Design review of a nanobody against a Mycobacterium kansasii monooxygenase family protein

A phenylalanine on a helix, contacted by both CDR1 and CDR3 of the starting nanobody, marks this largely helical site on an antibiotic biosynthesis monooxygenase family protein from Mycobacterium kansasii.

Target sequence: MATLHIEHQISDIDTWLQAFSTFAPARKQAGVSETHVWQPDDDPHYVVIHLRFPTASAVSDFRTFLREHVWSTPEASPALVGTPTALVLNEVGHDSTT

Starting nanobody (VHH): QVQLVESGGGSVQAGGSLRLSCAASGNIANLLNVGWFRQGPGKEREGVASINRLRNRTYYTDSVKGRFTISQDNAKNTIYLQMNSLKPEDTAMYFCAGGFSFKDEVLEESDFDYWGRGTQVTVSS

Numbering runs sequentially along each chain and follows no antibody scheme. The phenylalanine is target Phe65, and it shares the site with the aromatic Phe23 and Phe62, the small Pro25, Ala26 and Ala30, and the polar Gln29, Asp61 and His69. Every structure and every effect on binding described here comes from computation, not experiment. Each mutant is made from the incumbent, the best design so far, and compared with it. All substitutions are in the binder.

Mutant 1. Tyr114 to Leu changes a CDR3 residue that only grazes target Thr22 and Pro25. Predicted binding is reduced. The mutant has no reliable modelled placement, and the tyrosine's faint contacts do not explain the loss.

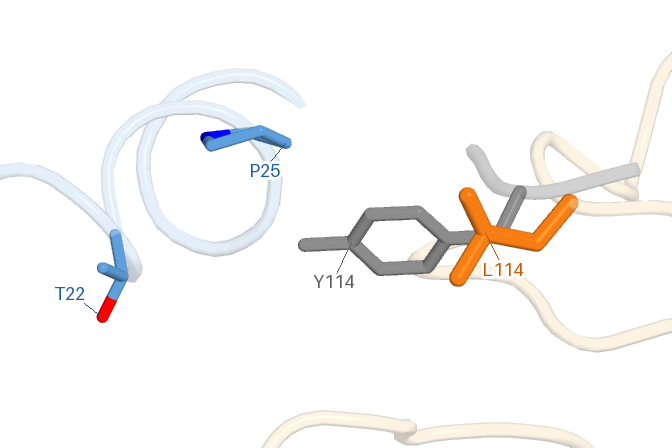
Tyr114 to Leu, with the old side chain in gray, the new one in orange, and target Thr22 and Pro25 in blue. Only one of the repeated predictions is pictured each time, with dashes for its possible hydrogen bonds; only those that persist from model to model count as bonds in the text.

Mutant 2. Phe102 to Leu replaces a CDR3 ring that rests against target Gln29, Ala30, Asp61, Phe62 and Phe65. The substitution is predicted to impair binding severely. The new contacts are uncertain, but leucine keeps the hydrophobic character, which suggests that the size and flat shape of the ring also matter.

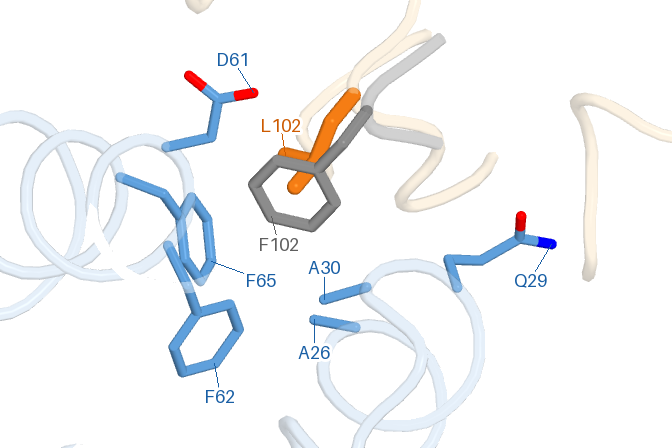
Phe102 to Leu among target Ala26, Gln29, Ala30, Asp61, Phe62 and Phe65.

Mutant 3. Ser101 to Thr adds a methyl group to a CDR3 residue in marginal contact with target Gln29. This mutant is far inferior by the score, and its position on the target is unresolved. Contacts do not account for so large an effect. A branched side chain may distort the backbone between binder Phe100 and Phe102.

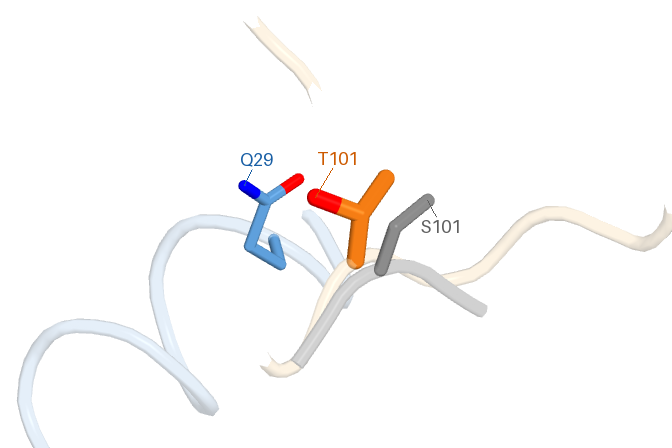
Ser101 to Thr beside target Gln29, with the mutant laid onto the incumbent's pose.

Mutant 4. Phe102 to Asp puts a carboxylate where the ring meets target Gln29, Ala30, Asp61, Phe62 and Phe65. The change is computed to be highly unfavorable, and no dependable complex emerges. Aspartate probably gives up the nonpolar packing while bringing a negative charge close to target Asp61.

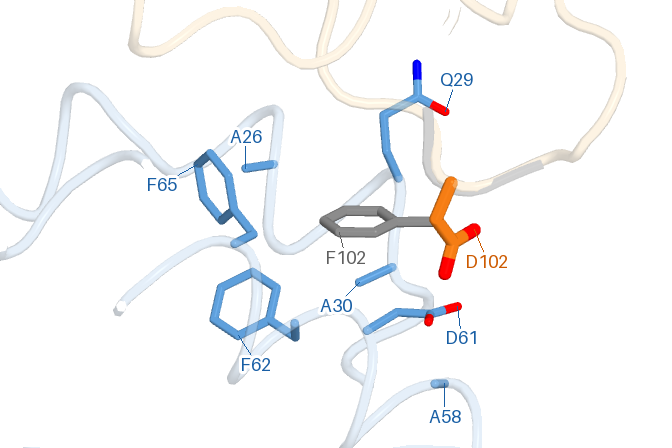
Phe102 to Asp, overlaid on the incumbent's pose, with target residues including Ala30, Asp61, Phe62 and Phe65.

Mutant 5. Arg53 to His in CDR2 comes together with Phe100 to Tyr in CDR3. The arginine has no consistent target partner, while the phenylalanine lies against target Phe23, Pro25, Ala26, Gln29 and Phe65. Predicted binding is improved, and the double mutant becomes the incumbent. Tyr100 keeps the same partners, His53 lightly brushes target His69, and binder Leu54 loses its packing against target Thr64. Tyrosine preserves the ring and adds a hydroxyl, but the contacts show no clear source for the gain, and neither substitution can be credited alone.

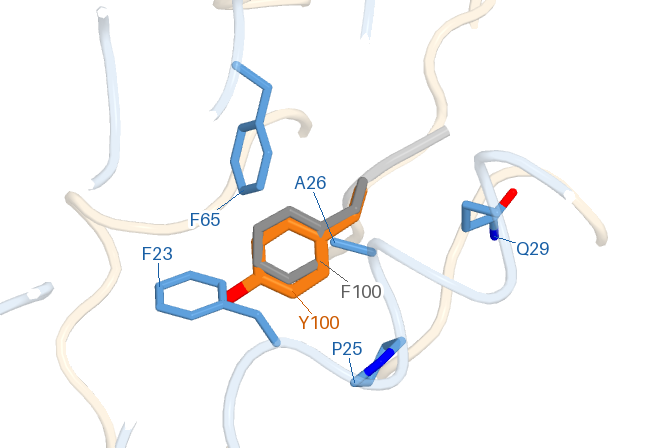
Phe100 to Tyr with target Phe23, Pro25, Ala26, Gln29 and Phe65.

Mutant 6. Leu32 to Tyr is paired with Tyr114 to His. Leu32, in CDR1, leans on target Phe65 and His69, and Tyr114 skims target Thr22 and Pro25. Together the substitutions are predicted to be very harmful, leaving the binding geometry in doubt. Tyrosine may be too bulky for position 32, though the change at 114 could also contribute.

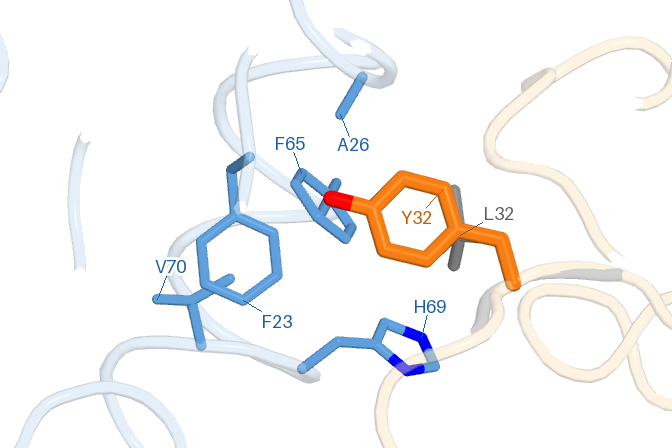
Leu32 to Tyr, laid onto the incumbent's pose, with target Phe23, Ala26, Phe65, His69 and Val70.

Mutant 7. Tyr100 to Gly removes the side chain that covers target Phe23, Pro25, Ala26, Gln29 and Phe65. Predicted binding is greatly reduced, and the nanobody cannot be placed with confidence. Glycine presumably leaves this mostly nonpolar patch bare and may also loosen CDR3.

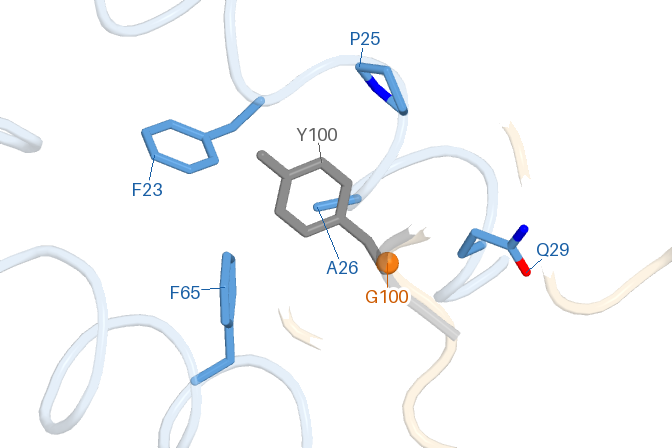
Tyr100 to Gly, superimposed on the incumbent's pose, with target Phe23, Pro25, Ala26, Gln29 and Phe65.

Mutant 8. His53 to Leu alters the CDR2 residue that just reaches target His69. The mutant is inferior by the score, so His53 stays. Leu53 finds no steady partner, although binder Asn30 gains a hydrogen bond to the backbone of target His69. Histidine may suit this peripheral position better than a purely nonpolar group, but the contacts explain little.

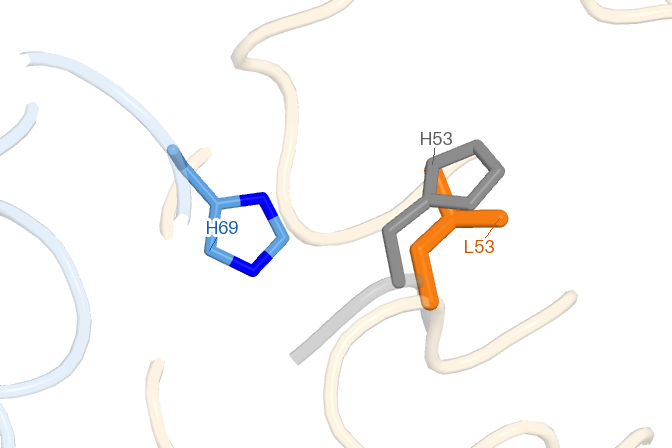
His53 to Leu, shown with target His69.

Mutant 9. Leu54 to Phe enlarges a CDR2 residue that now makes only glancing contact with target Thr64. The substitution is predicted to improve binding and is carried forward. Phe54 settles against target Asp61, Thr64 and Phe65. The larger, flat side chain probably spans a stretch of helix that leucine hardly reaches in the preceding design.

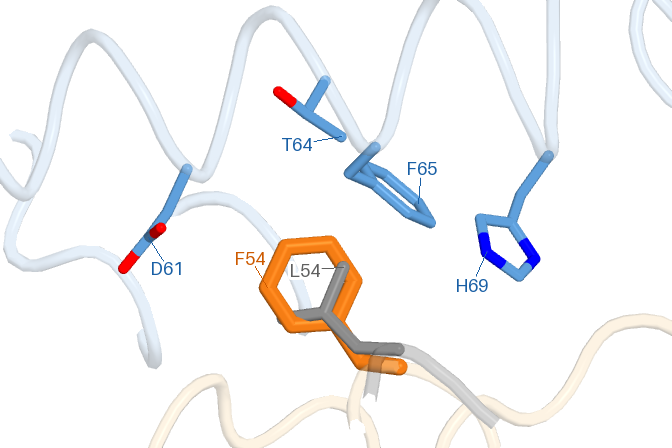
Leu54 to Phe with target Asp61, Thr64, Phe65 and His69.

Mutant 10. Asn30 to Gly removes a CDR1 side chain that, in the incumbent, only brushes target Ala76. The change is computed to be favorable, and this mutant takes over as incumbent. Gly30 lightly touches target Phe23, Phe65 and His69. Nearby, binder Asn27 gains packing against target Thr22, and binder Ala29 against target Glu75 and Ala76. The benefit seems indirect, with a small, flexible residue letting the loop sit closer.

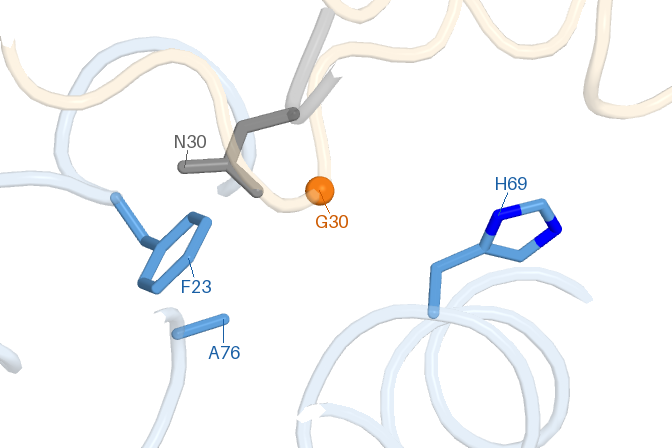
Asn30 to Gly with target Phe23, His69 and Ala76.

Mutant 11. Phe54 to Pro accompanies Phe102 to Tyr. The first ring contacts target Asp61, Thr64 and Phe65, and the second contacts target Gln29, Ala30, Asp61, Phe62 and Phe65. The pair is predicted to impair binding sharply, with no trustworthy arrangement of the complex. Proline removes a ring and constrains CDR2, while the tyrosine hydroxyl may lack room or a polar partner. Either or both could be responsible.

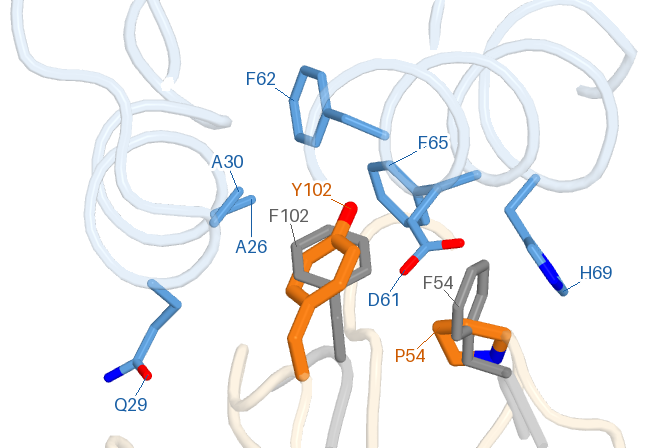
Phe102 to Tyr and Phe54 to Pro, with target residues including Gln29, Asp61, Phe62, Phe65 and His69.

Mutant 12. Tyr100 to Leu exchanges the ring now lying on target Phe23, Pro25, Ala26 and Phe65 for an aliphatic group. By the score, the result is far inferior, and its contacts cannot be assigned reliably. Since phenylalanine and tyrosine are both accommodated here while glycine and leucine are not, the patch appears to need a broad aromatic face.

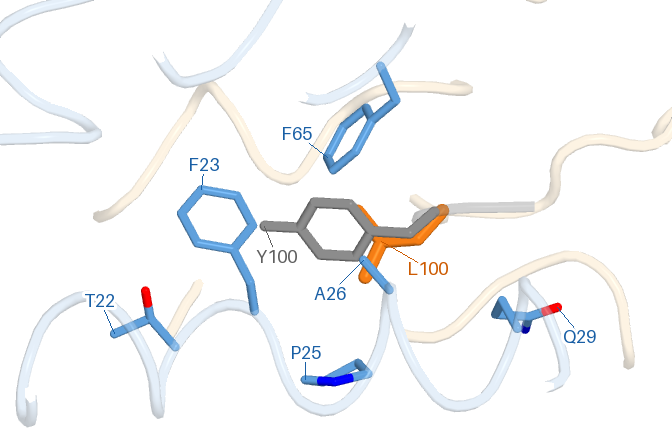
Tyr100 to Leu with target Thr22, Phe23, Pro25, Ala26, Gln29 and Phe65.

Mutant 13. Asp113 to Glu lengthens a CDR3 residue that sits against target Pro25 and Gln29 and hydrogen bonds to the latter. Predicted binding is essentially unchanged, and the incumbent keeps Asp113. Glutamate reproduces both the packing and the hydrogen bond, which suggests that there is room for an extra methylene but little to gain from it.

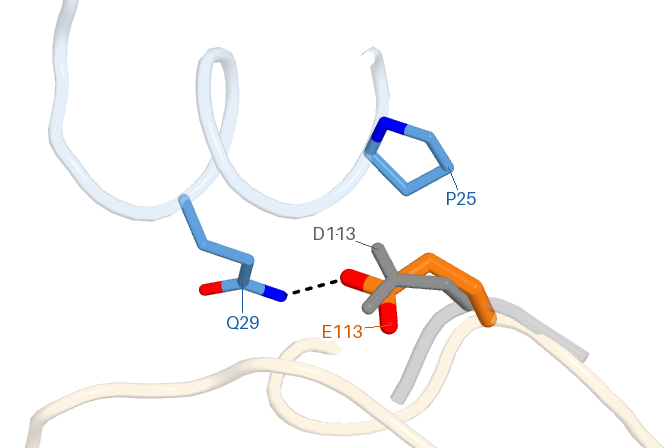
Asp113 to Glu beside target Pro25 and Gln29.

Mutant 14. Asn27 to Asp and Leu32 to Asn both fall in CDR1. Asn27 touches and hydrogen bonds to target Thr22, and Leu32 abuts target Phe65 and His69. The combination is computed to be strongly unfavorable and yields no well-defined complex. Placing a polar amide against the target's rings is a plausible cause, but the new charge at position 27 cannot be excluded.

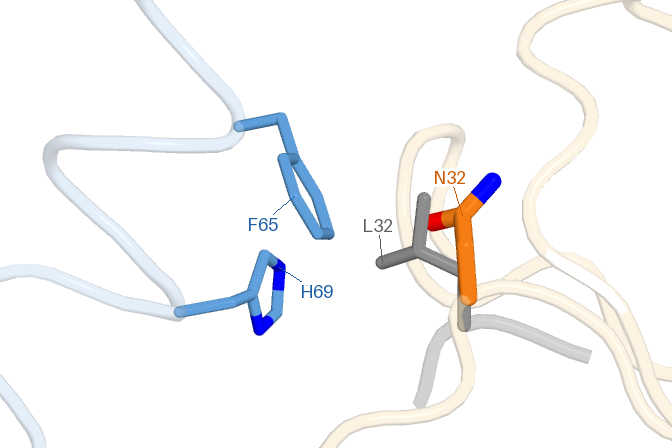
Leu32 to Asn with target Phe65 and His69.

Mutant 15. Arg55 to Ser replaces the CDR2 residue that forms a salt bridge with target Asp61. The substitution is predicted to be very harmful, and the nanobody's orientation becomes uncertain. Serine is short and neutral, so loss of the charge pair is the likely reason.

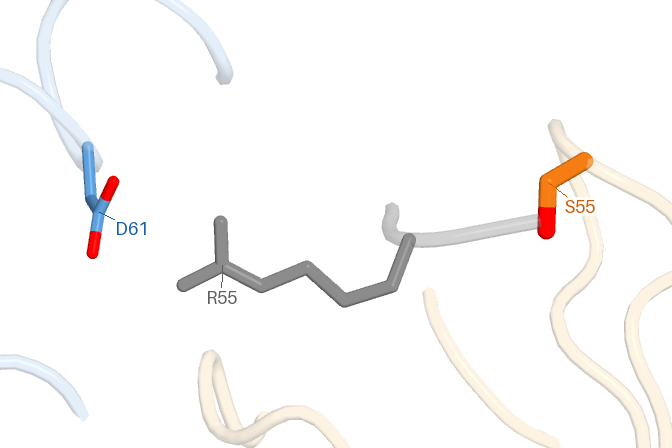
Arg55 to Ser with target Asp61, the mutant laid onto the incumbent's pose.

Mutant 16. Leu32 to Phe introduces a ring where leucine meets target Phe65 and His69. Predicted binding is reduced by a large margin. Phe32 still lies against Phe65 but no longer against His69. The space seems to fit a compact, branched hydrophobe better than a rigid ring, consistent with the earlier double mutants carrying tyrosine or asparagine here.

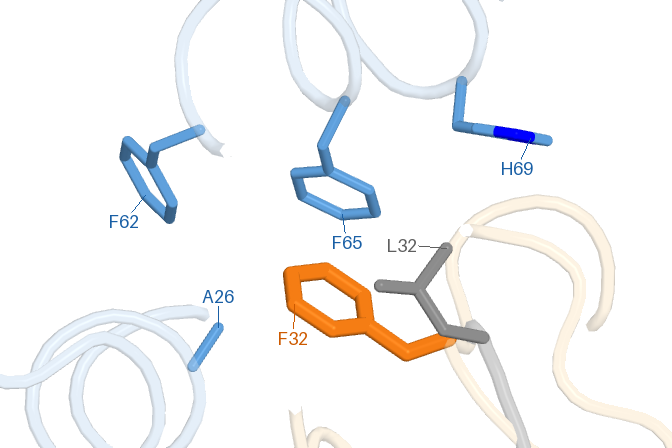
Leu32 to Phe with target Ala26, Phe62, Phe65 and His69.

Mutant 17. Phe102 to Trp is combined with Asp111 to Thr in CDR3. Phe102 nestles among target Gln29, Ala30, Asp61, Phe62 and Phe65, whereas Asp111 scarcely meets Gln29. This mutant is predicted to impair binding greatly, and no credible placement is found. The indole may overfill the space that phenylalanine occupies, although its effect cannot be separated from that of Thr111.

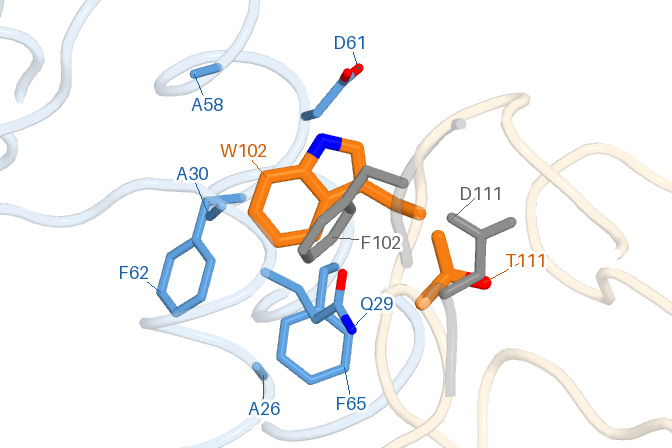
Phe102 to Trp and Asp111 to Thr, overlaid on the incumbent's pose, with target residues including Gln29, Ala30, Asp61, Phe62 and Phe65.

The best design overall is mutant 10, which carries Asn30 to Gly, Arg53 to His, Leu54 to Phe and Phe100 to Tyr. Its predicted binding is greatly improved over the start, and its interface is modelled with confidence.

Final nanobody: QVQLVESGGGSVQAGGSLRLSCAASGNIAGLLNVGWFRQGPGKEREGVASINHFRNRTYYTDSVKGRFTISQDNAKNTIYLQMNSLKPEDTAMYFCAGGYSFKDEVLEESDFDYWGRGTQVTVSS

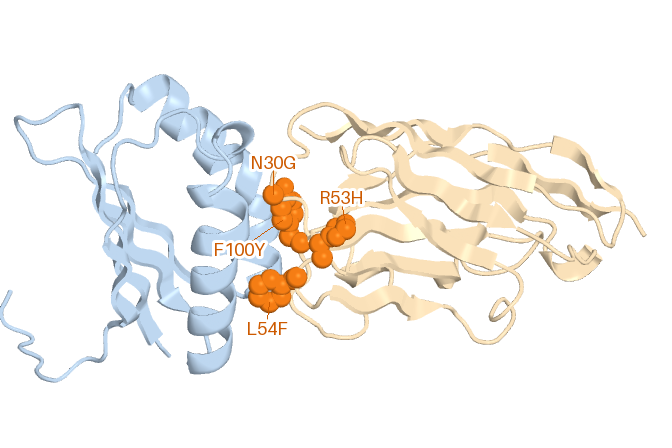
The whole final complex, with the target in pale blue, the binder in pale orange, and the side chains that differ from the start as orange spheres.

The predictions favor a binder that surrounds target Phe65 with closely fitted hydrophobic side chains from all three CDRs. That means phenylalanine at binder position 102, an aromatic ring at 100 that also covers target Phe23, Pro25 and Ala26, phenylalanine at 54, and leucine at 32. Around this core they favor binder Arg55 paired with target Asp61, histidine over leucine at 53, and glycine at 30, which appears to let neighboring CDR1 residues engage. Either aspartate or glutamate at 113 supplies a hydrogen bond to target Gln29.

The predictions disfavor trading the rings at binder positions 100 and 102 for smaller groups, putting an acid at 102, enlarging Leu32 to a ring, and giving up the salt bridge at 55. Tyrosine or tryptophan at 102, proline at 54 and polar residues at 32 are also suspect, though they appear only in double mutants. Binder Ser101 and Tyr114 are best retained despite their slight contact with the target, since even the modest change from serine to threonine carries a large predicted cost.